The starting design is a 92-residue minibinder that rests three helices against a DUF2147 domain-containing protein from an Alphaproteobacteria bacterium.

Target sequence: MRAFSRLLIALCAVTQSAAAQPGASPEGRWLTERKHGIVEIYRCGADGTLCGRLVWFRIEQGDTNTQGVDLHNPDPARRNRSLCGLVFMTGFKPAAANVWEQGELYDPESGHTYHGTINLQPDGTLRLRGYIGIPLLGESNVWTRHIGPVPPCPNH

Starting binder sequence: SSSSGSGGNLSDEEVDALAAQIKEAFRRRDFDELERLLAKALQVYLPPDTSPEGRRAMAEAILTKNVPELSEEDREEVVERALAAYEASLRQ

A model of the two together, with the target as the first chain:
Amino acid sequence: MRAFSRLLIALCAVTQSAAAQPGASPEGRWLTERKHGIVEIYRCGADGTLCGRLVWFRIEQGDTNTQGVDLHNPDPARRNRSLCGLVFMTGFKPAAANVWEQGELYDPESGHTYHGTINLQPDGTLRLRGYIGIPLLGESNVWTRHIGPVPPCPNH
Amino acid sequence: SSSSGSGGNLSDEEVDALAAQIKEAFRRRDFDELERLLAKALQVYLPPDTSPEGRRAMAEAILTKNVPELSEEDREEVVERALAAYEASLRQ
């Protein structure tokens, strides 16, 4: 019978709360701030360049895009492609610890493309800024890590 | 060189703070503070050789983005005052 093994179990429970290590990697799956989509961020270049693809999205009541396609793309030949699996984030280059810059963000809702910056926050969230011209003209969103299975995309 | 990209010298947190200050000044109807914050933003972001037309376009874009509720008349007045303050700061 190992009496000190039971004491170690209690200590392990306390240390698990301290084992939450935020900021490990920006790669993985992220829930957007308004919970309208799940984005998979992945390494797409040997230099640490990041890309992102839409792996789930929500169609809301009143949306004109009920088919979940790239309806507003400026290239008419691309308007029938599915939003599911769409690579809409490219070229996010390492700039500093936990910072990627000079990315390209395509917004399928507007059909517009923005400059992008990613910051992996100390609390484990991902801050994304999209802008045209200067950052003060942009928008910032905070994404939270998605754990578990990804729901199927709408097929309507 | 890639780290010296289009963002100027403000961190993402500082950009958010400046945008929030602009919005708060409008909420309080503090147009003197709006002028001051707009002139500060121009100092941060404008290349020194920006044309008068480029200065105005940037000033208008910042207000239109951050305080779209501002009337056209008030926007024009704040822009003119901020441009005058910015240009005066260049002479010091």

On the binder's first helix, Asp12 and Asp16 form salt bridges with the target's strand residues Arg127 and Arg129. Binder residues Val15 and Leu18 (first helix), Tyr45 (second) and Met58, Ala61 and Ile62 (third) surround a hydrophobic target loop, Ile134 to Leu137. Further along the third helix, Lys65 pairs with target Glu139 and Asn66 hydrogen-bonds to the loop's backbone.

All structures and effects described here come from computation, not experiment. Each mutant is made from and compared with the best design so far, called the reference, and replacements are always in the binder.

The first mutant combines Ser2 to Thr, in a loop with no lasting target contact, and Ile62 to Trp, where isoleucine lies against target Ile134 and Leu136. With these replacements, the modelled complex seems far more loosely bound. No reliable binding arrangement emerges. The bulky indole may crowd the hydrophobic loop, although neither replacement is tested alone.

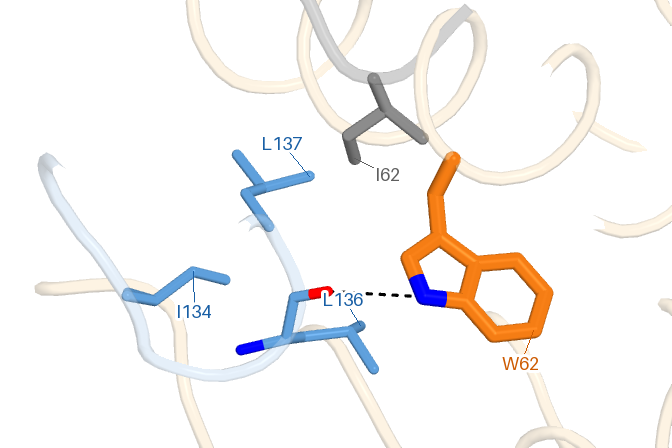
Ile62 to Trp beside target Ile134, Leu136 and Leu137, with the old side chain gray, the new one orange and target residues blue. In every panel, a dashed line is a polar contact in that particular model; the text follows the consensus of the predictions, so the two can differ.

The next mutant changes Gly54 to Ala and Asn66 to Arg, both in the third helix. Gly54 has no regular contact, while Asn66 hydrogen-bonds to the backbone of target Leu136. Recognition of the target is predicted to improve, and this mutant becomes the reference. Arg66 keeps that bond and also reaches the backbone of Gly138, despite approaching the like-charged target Arg129. Ala54 stays clear of the target but could steady the helix, so either replacement may contribute.

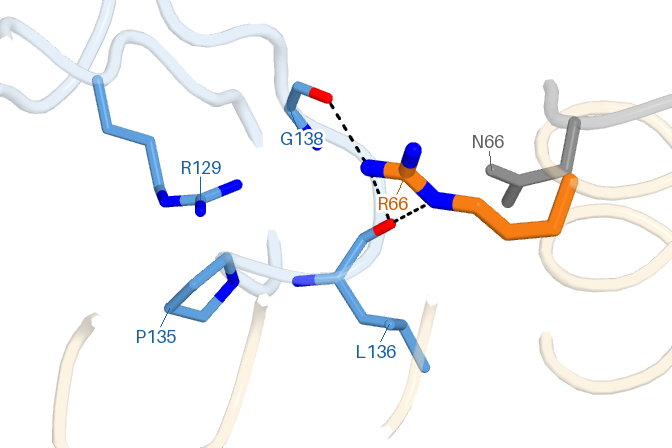
Asn66 to Arg with target Arg129, Pro135, Leu136 and Gly138.

Leu18 to Ile is paired with Lys65 to Ile. The leucine touches target Leu136, and the lysine lies along Leu137 and forms a salt bridge with Glu139. Predicted affinity drops sharply, and the binder has no dependable placement. Isoleucine cannot replace the salt bridge, and its branching near the backbone may fit poorly at either site, but the effects cannot be separated.

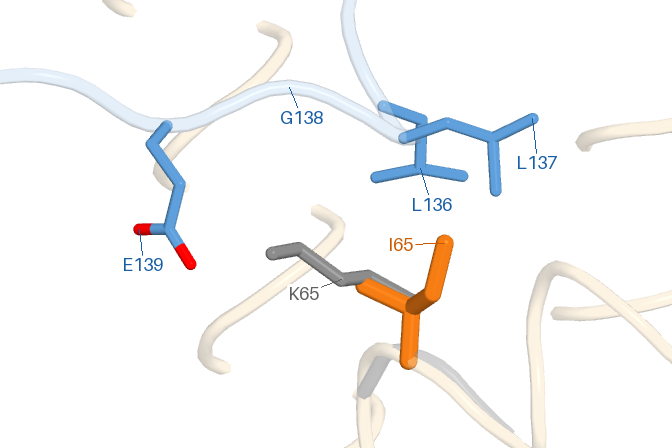
Lys65 to Ile, laid onto the earlier design's pose, with target Leu136 to Glu139.

Lys65 to Tyr, made alone, replaces the same partner of target Leu137 and Glu139. Modelled engagement improves, and the mutant becomes the reference. Tyr65 lies across Leu137, Gly138 and Glu139 and hydrogen-bonds to the glutamate. Binder Arg66 gains contact with Leu136, while Ala61 loses Leu137. The ring probably covers this stretch better than a flexible lysine, with its hydroxyl still supplying a polar partner.

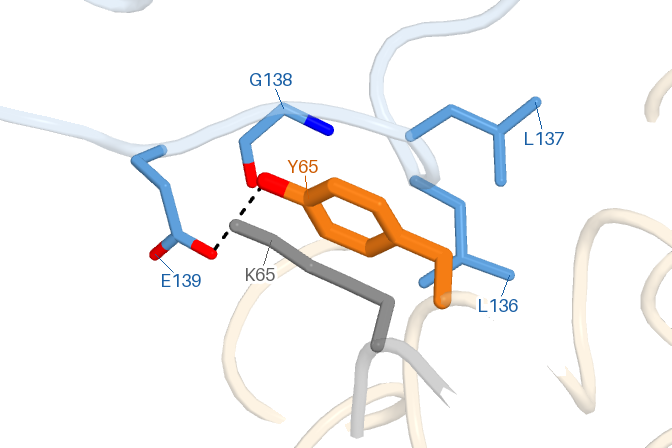
Lys65 to Tyr with target Leu136 to Glu139.

Val15 to Thr alters a residue that sits against target Arg129, Pro135 and Leu136. This replacement should make binding weaker, by prediction. Thr15 touches the same residues, and binder Asp12 gains contact with Arg129, so the contacts alone do not explain the loss. Threonine has nearly the shape of valine, which suggests that a hydroxyl in place of a methyl is unwelcome in this largely nonpolar spot.

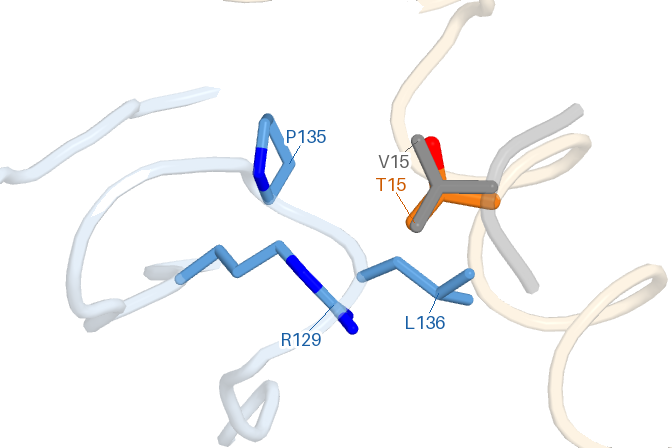
Val15 to Thr with target Arg129, Pro135 and Leu136.

Val15 to Tyr puts an aromatic ring among the same target residues. The mutant behaves in the model as a severely compromised binder. It finds no credible position on the target, probably because the space that holds valine cannot take so large a side chain.

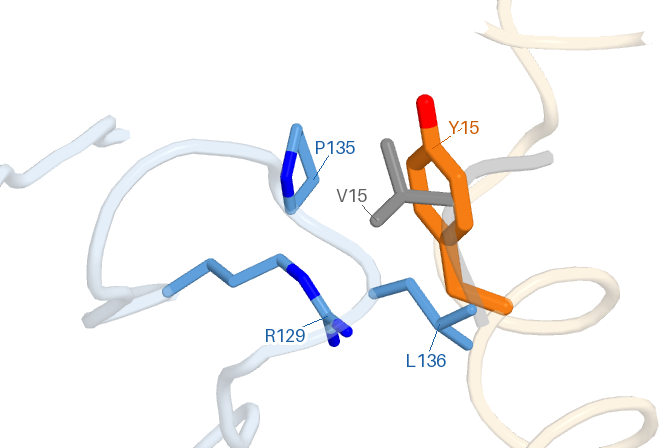
Val15 to Tyr with target Arg129, Pro135 and Leu136.

Asp12 to Asn removes the charge that pairs with target Arg127 and Arg129. With this replacement, the predicted complex seems far more tightly bound, and it becomes the reference. Asn12 hydrogen-bonds to the backbones of Thr117 and Arg127, bonds through its own backbone to Asn119, and nestles among these residues and Arg129. Binder Asp16 gains a hydrogen bond to target Ser140. Unlike a carboxylate, an amide both donates and accepts hydrogen bonds, which probably suits the backbone of these strands well enough to outweigh the lost salt bridges.

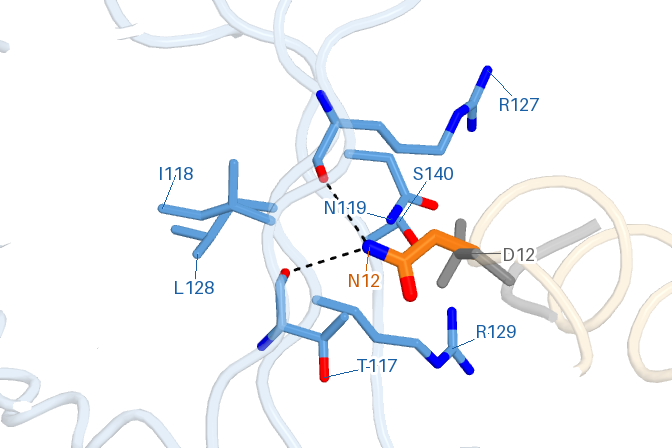
Asp12 to Asn with target Thr117 to Asn119, Arg127 to Arg129 and Ser140.

Glu13 to Phe changes the neighbouring residue, which in the reference leans against target Arg127. Should it be made, recognition is predicted to deteriorate. Phe13 only grazes Asn119 and Arg127. The ring finds little to cover, and a favourable negative charge near the arginine may have been lost.

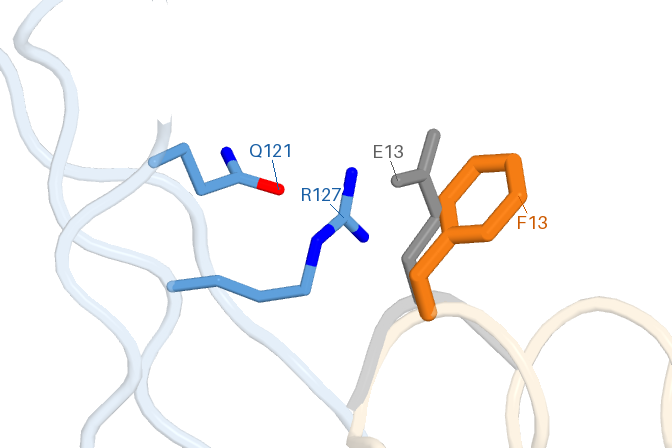
Glu13 to Phe with target Gln121 and Arg127.

Glu13 to Leu places a smaller, aliphatic side chain at the same site beside Arg127. Predicted affinity goes down. Leu13 also has only glancing contact with Asn119 and Arg127, and a new contact between binder Tyr65 and target Glu139 does not compensate. Together, these mutants suggest that this polar edge has little use for hydrophobic groups.

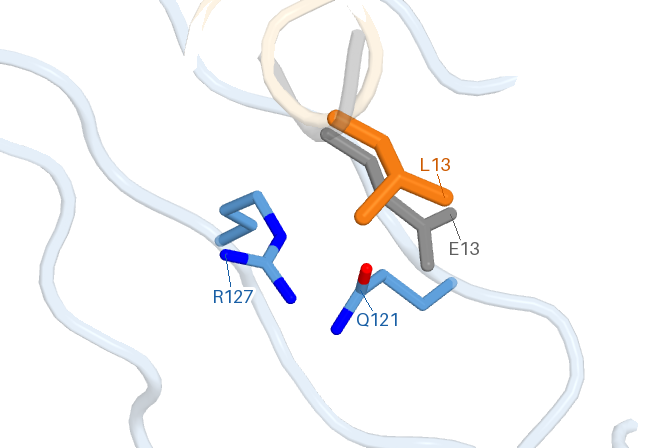
Glu13 to Leu with target Gln121 and Arg127.

Val15 to Ala shortens the side chain that meets target Arg129, Pro135 and Leu136. Computed engagement is greatly reduced. Ala15 reaches only Pro135, and binder Asn12 loses its contact with Thr117 and its hydrogen bonds to Thr117 and Asn119. Valine thus appears both to fill a space and to help seat the first helix.

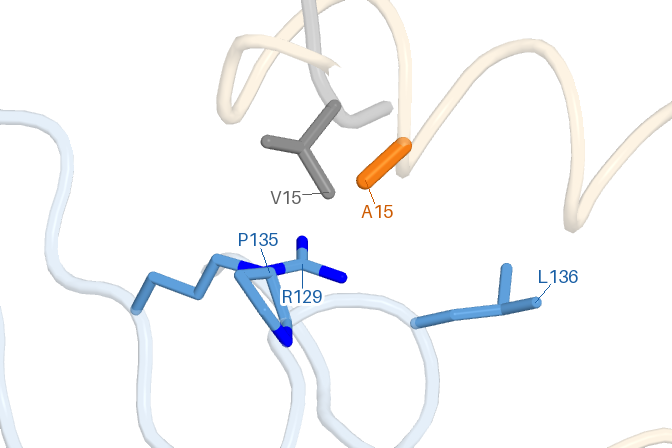
Val15 to Ala with target Arg129, Pro135 and Leu136.

Asn12 to Ser is combined with Tyr65 to Ser. The asparagine ties into the target strands at Thr117, Asn119 and Arg127, while the tyrosine covers Leu137 and Gly138 and bonds to Glu139. Adding both replacements is expected to make binding much weaker. Ser12 makes just a hydrogen bond to Asn119, and Ser65 merely brushes Leu136 to Gly138. Serine looks too short at both sites, though the share of each is unknown.

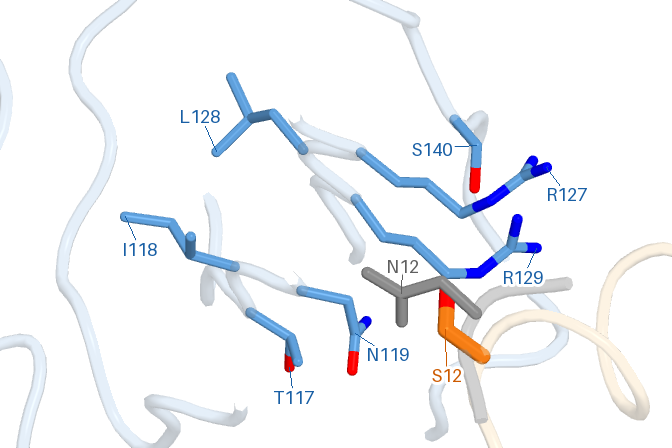
Asn12 to Ser with target Thr117 to Asn119, Arg127 to Arg129 and Ser140.

Val15 to Ile is made together with Tyr45 to Ile. Both original residues touch target Pro135 and Leu136, with the valine also meeting Arg129 and the tyrosine Ile134. The mutant is modelled as a much poorer binder. Ile15 keeps the valine's partners, but Ile45 misses Pro135. Binder Asn12 rearranges, gaining hydrogen bonds to Thr117 and Asn119 but losing the one to the Arg127 backbone. Extra bulk at 15, reduced coverage at 45 or both could be responsible.

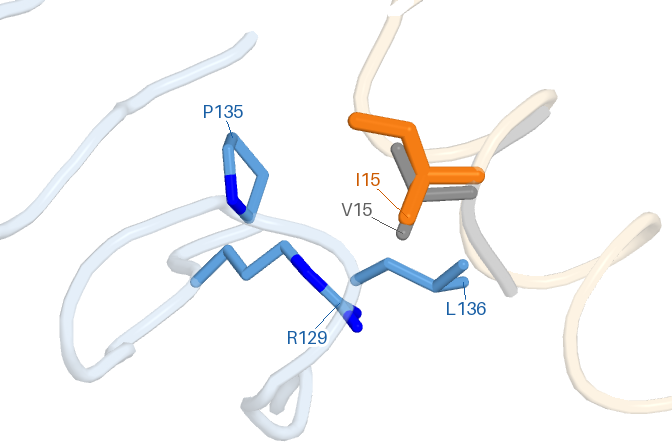
Val15 to Ile with target Arg129, Pro135 and Leu136.

Asp16 to Asn neutralizes a residue that forms salt bridges with target Arg127 and Arg129 and hydrogen-bonds to Ser140. With it, the computed complex seems far more loosely bound. Asn16 makes only a hydrogen bond to Arg129, and binder Asn12 loses its bonds to Thr117 and Asn119. The exchange that helps at 12 thus hurts at 16, probably because this is the main charge left to pair with the arginines.

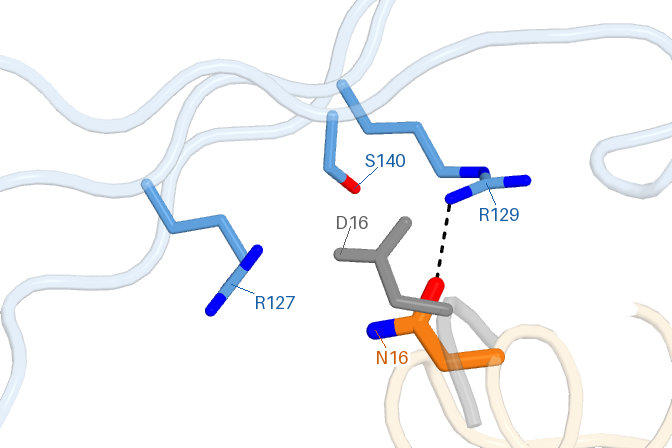
Asp16 to Asn with target Arg127, Arg129 and Ser140.

Glu13 to Gln accompanies a return of Tyr65 to Lys, replacing the glutamate beside target Arg127 and the ring over Leu137 and Gly138. Recognition is predicted to deteriorate markedly. Gln13 makes no lasting contact. Lys65 restores the salt bridge with Glu139 and binder Ala61 regains Leu137, but Gly138 loses the ring's cover, and Asn12 trades its bonds to Thr117 and Asn119 for one to Arg129. The result agrees with the earlier preference for tyrosine, although the lost charge at 13 may also matter.

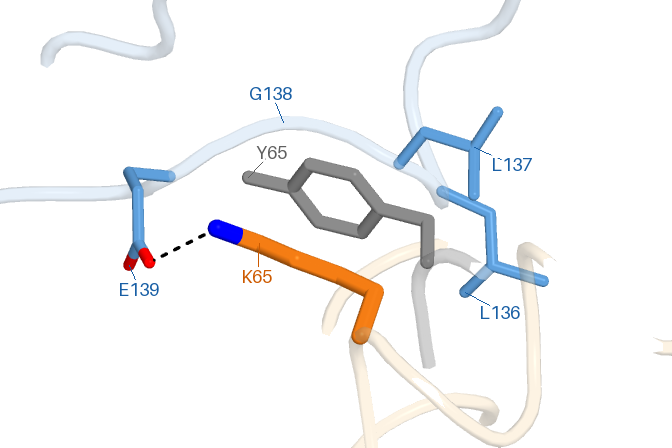
Tyr65 to Lys with target Leu136 to Glu139.

Asn12 to Thr, made alone, replaces the amide that bonds to the backbones of target Thr117 and Arg127. Predicted affinity falls steeply. Thr12 hydrogen-bonds to Asn119 and touches Arg127 and Arg129, but makes neither bond to the target backbone. A short hydroxyl side chain apparently cannot span the strands as the amide does.

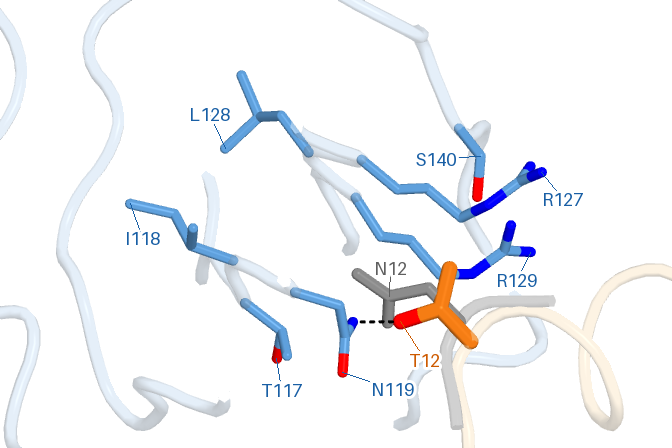
Asn12 to Thr with target Thr117 to Asn119, Arg127 to Arg129 and Ser140.

Asp16 to Glu keeps the charge but lengthens the side chain that engages target Arg127, Arg129 and Ser140. Modelled engagement is strongly reduced. Glu16 preserves the salt bridges and the hydrogen bond, yet binder Asn12 loses its bonds to the Thr117 and Arg127 backbones and bonds differently to Asn119. The extra methylene probably shifts the helix, implying that length matters here as well as charge.

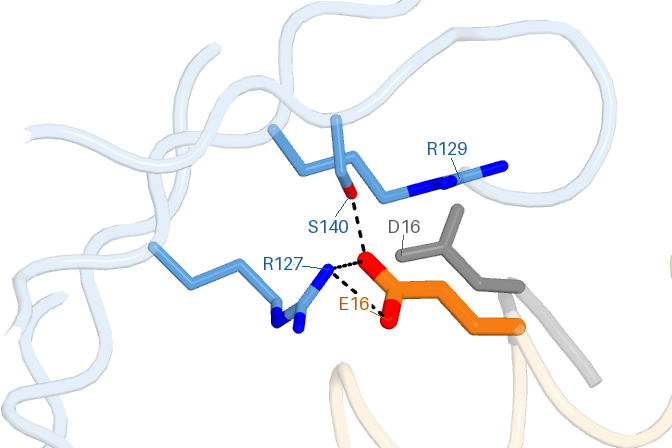
Asp16 to Glu with target Arg127, Arg129 and Ser140.

Asn12 to Thr is then paired with Tyr65 to Phe, removing the amide at the target strands and the hydroxyl that bonds to Glu139. By prediction, the pair should make binding much weaker. Thr12 behaves as before, while Phe65 still covers Leu137 and Gly138 without the hydrogen bond. Because Thr12 alone causes a large loss, this mutant says little about the value of the hydroxyl.

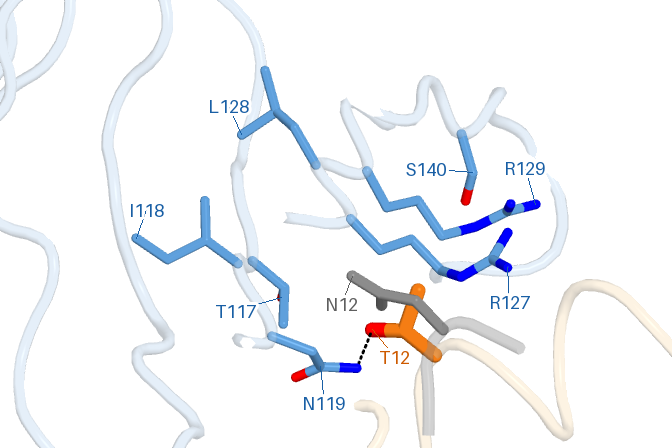
Asn12 to Thr, in the mutant also carrying Phe65, with target Thr117 to Asn119, Arg127 to Arg129 and Ser140.

Ser11 to Thr, at a loop residue that only skims target Asn119, is combined with Tyr65 to His, at the ring over Leu137 and Gly138. The mutant behaves as a far weaker binder in the model. Thr11 has no persistent contact. His65 lies along Leu137 to Glu139 but hydrogen-bonds to the Gly138 backbone instead of Glu139, and binder Asn12 loses its bonds to Thr117 and Asn119. Either a disturbance beside Asn12 or the smaller ring could account for the loss.

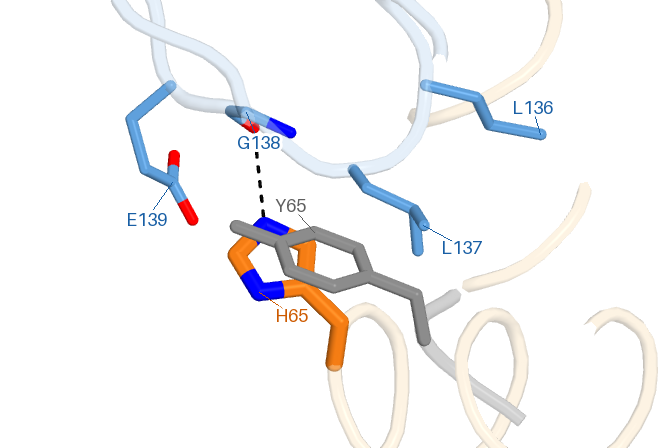
Tyr65 to His with target Leu136 to Glu139.

The best design overall carries Asp12 to Asn, Gly54 to Ala, Lys65 to Tyr and Asn66 to Arg. It is predicted to bind far better than the starting design, with a confidently modelled interface.

Final binder sequence: SSSSGSGGNLSNEEVDALAAQIKEAFRRRDFDELERLLAKALQVYLPPDTSPEARRAMAEAILTYRVPELSEEDREEVVERALAAYEASLRQ

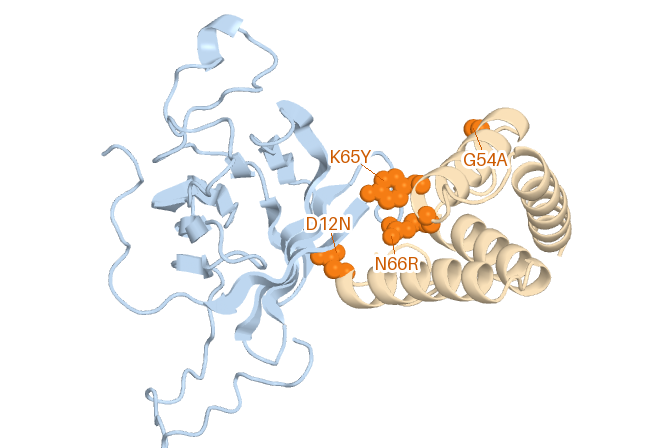
The whole final complex, with the target pale blue, the binder pale orange and side chains that differ from the start as orange spheres.

At the target's strands, the predictions favor asparagine at binder position 12, bonding to the backbones of Thr117 and Arg127, and aspartate at 16, pairing with Arg127 and Arg129. Glutamate at 13 fares better than hydrophobic alternatives. Around the loop from Ile134 to Leu137, they favor a closely fitted nonpolar surface, with valine at 15 supported by Leu18, Tyr45, Met58 and Ile62, although these supporting residues are never varied individually. Where the loop joins the next strand, they favor tyrosine at 65, covering Leu137 and Gly138 and bonding to Glu139. Arg66, introduced together with Ala54, bonds to the target backbone there and in the final design also pairs with Glu139.

The predictions argue against a smaller, polar or aromatic residue at 15, a neutral or longer one at 16, and a charged or short hydroxyl side chain at 12. Above all, they disfavor changes that unseat Asn12, a feature shared by many of the poorest mutants even when the replacement lies elsewhere.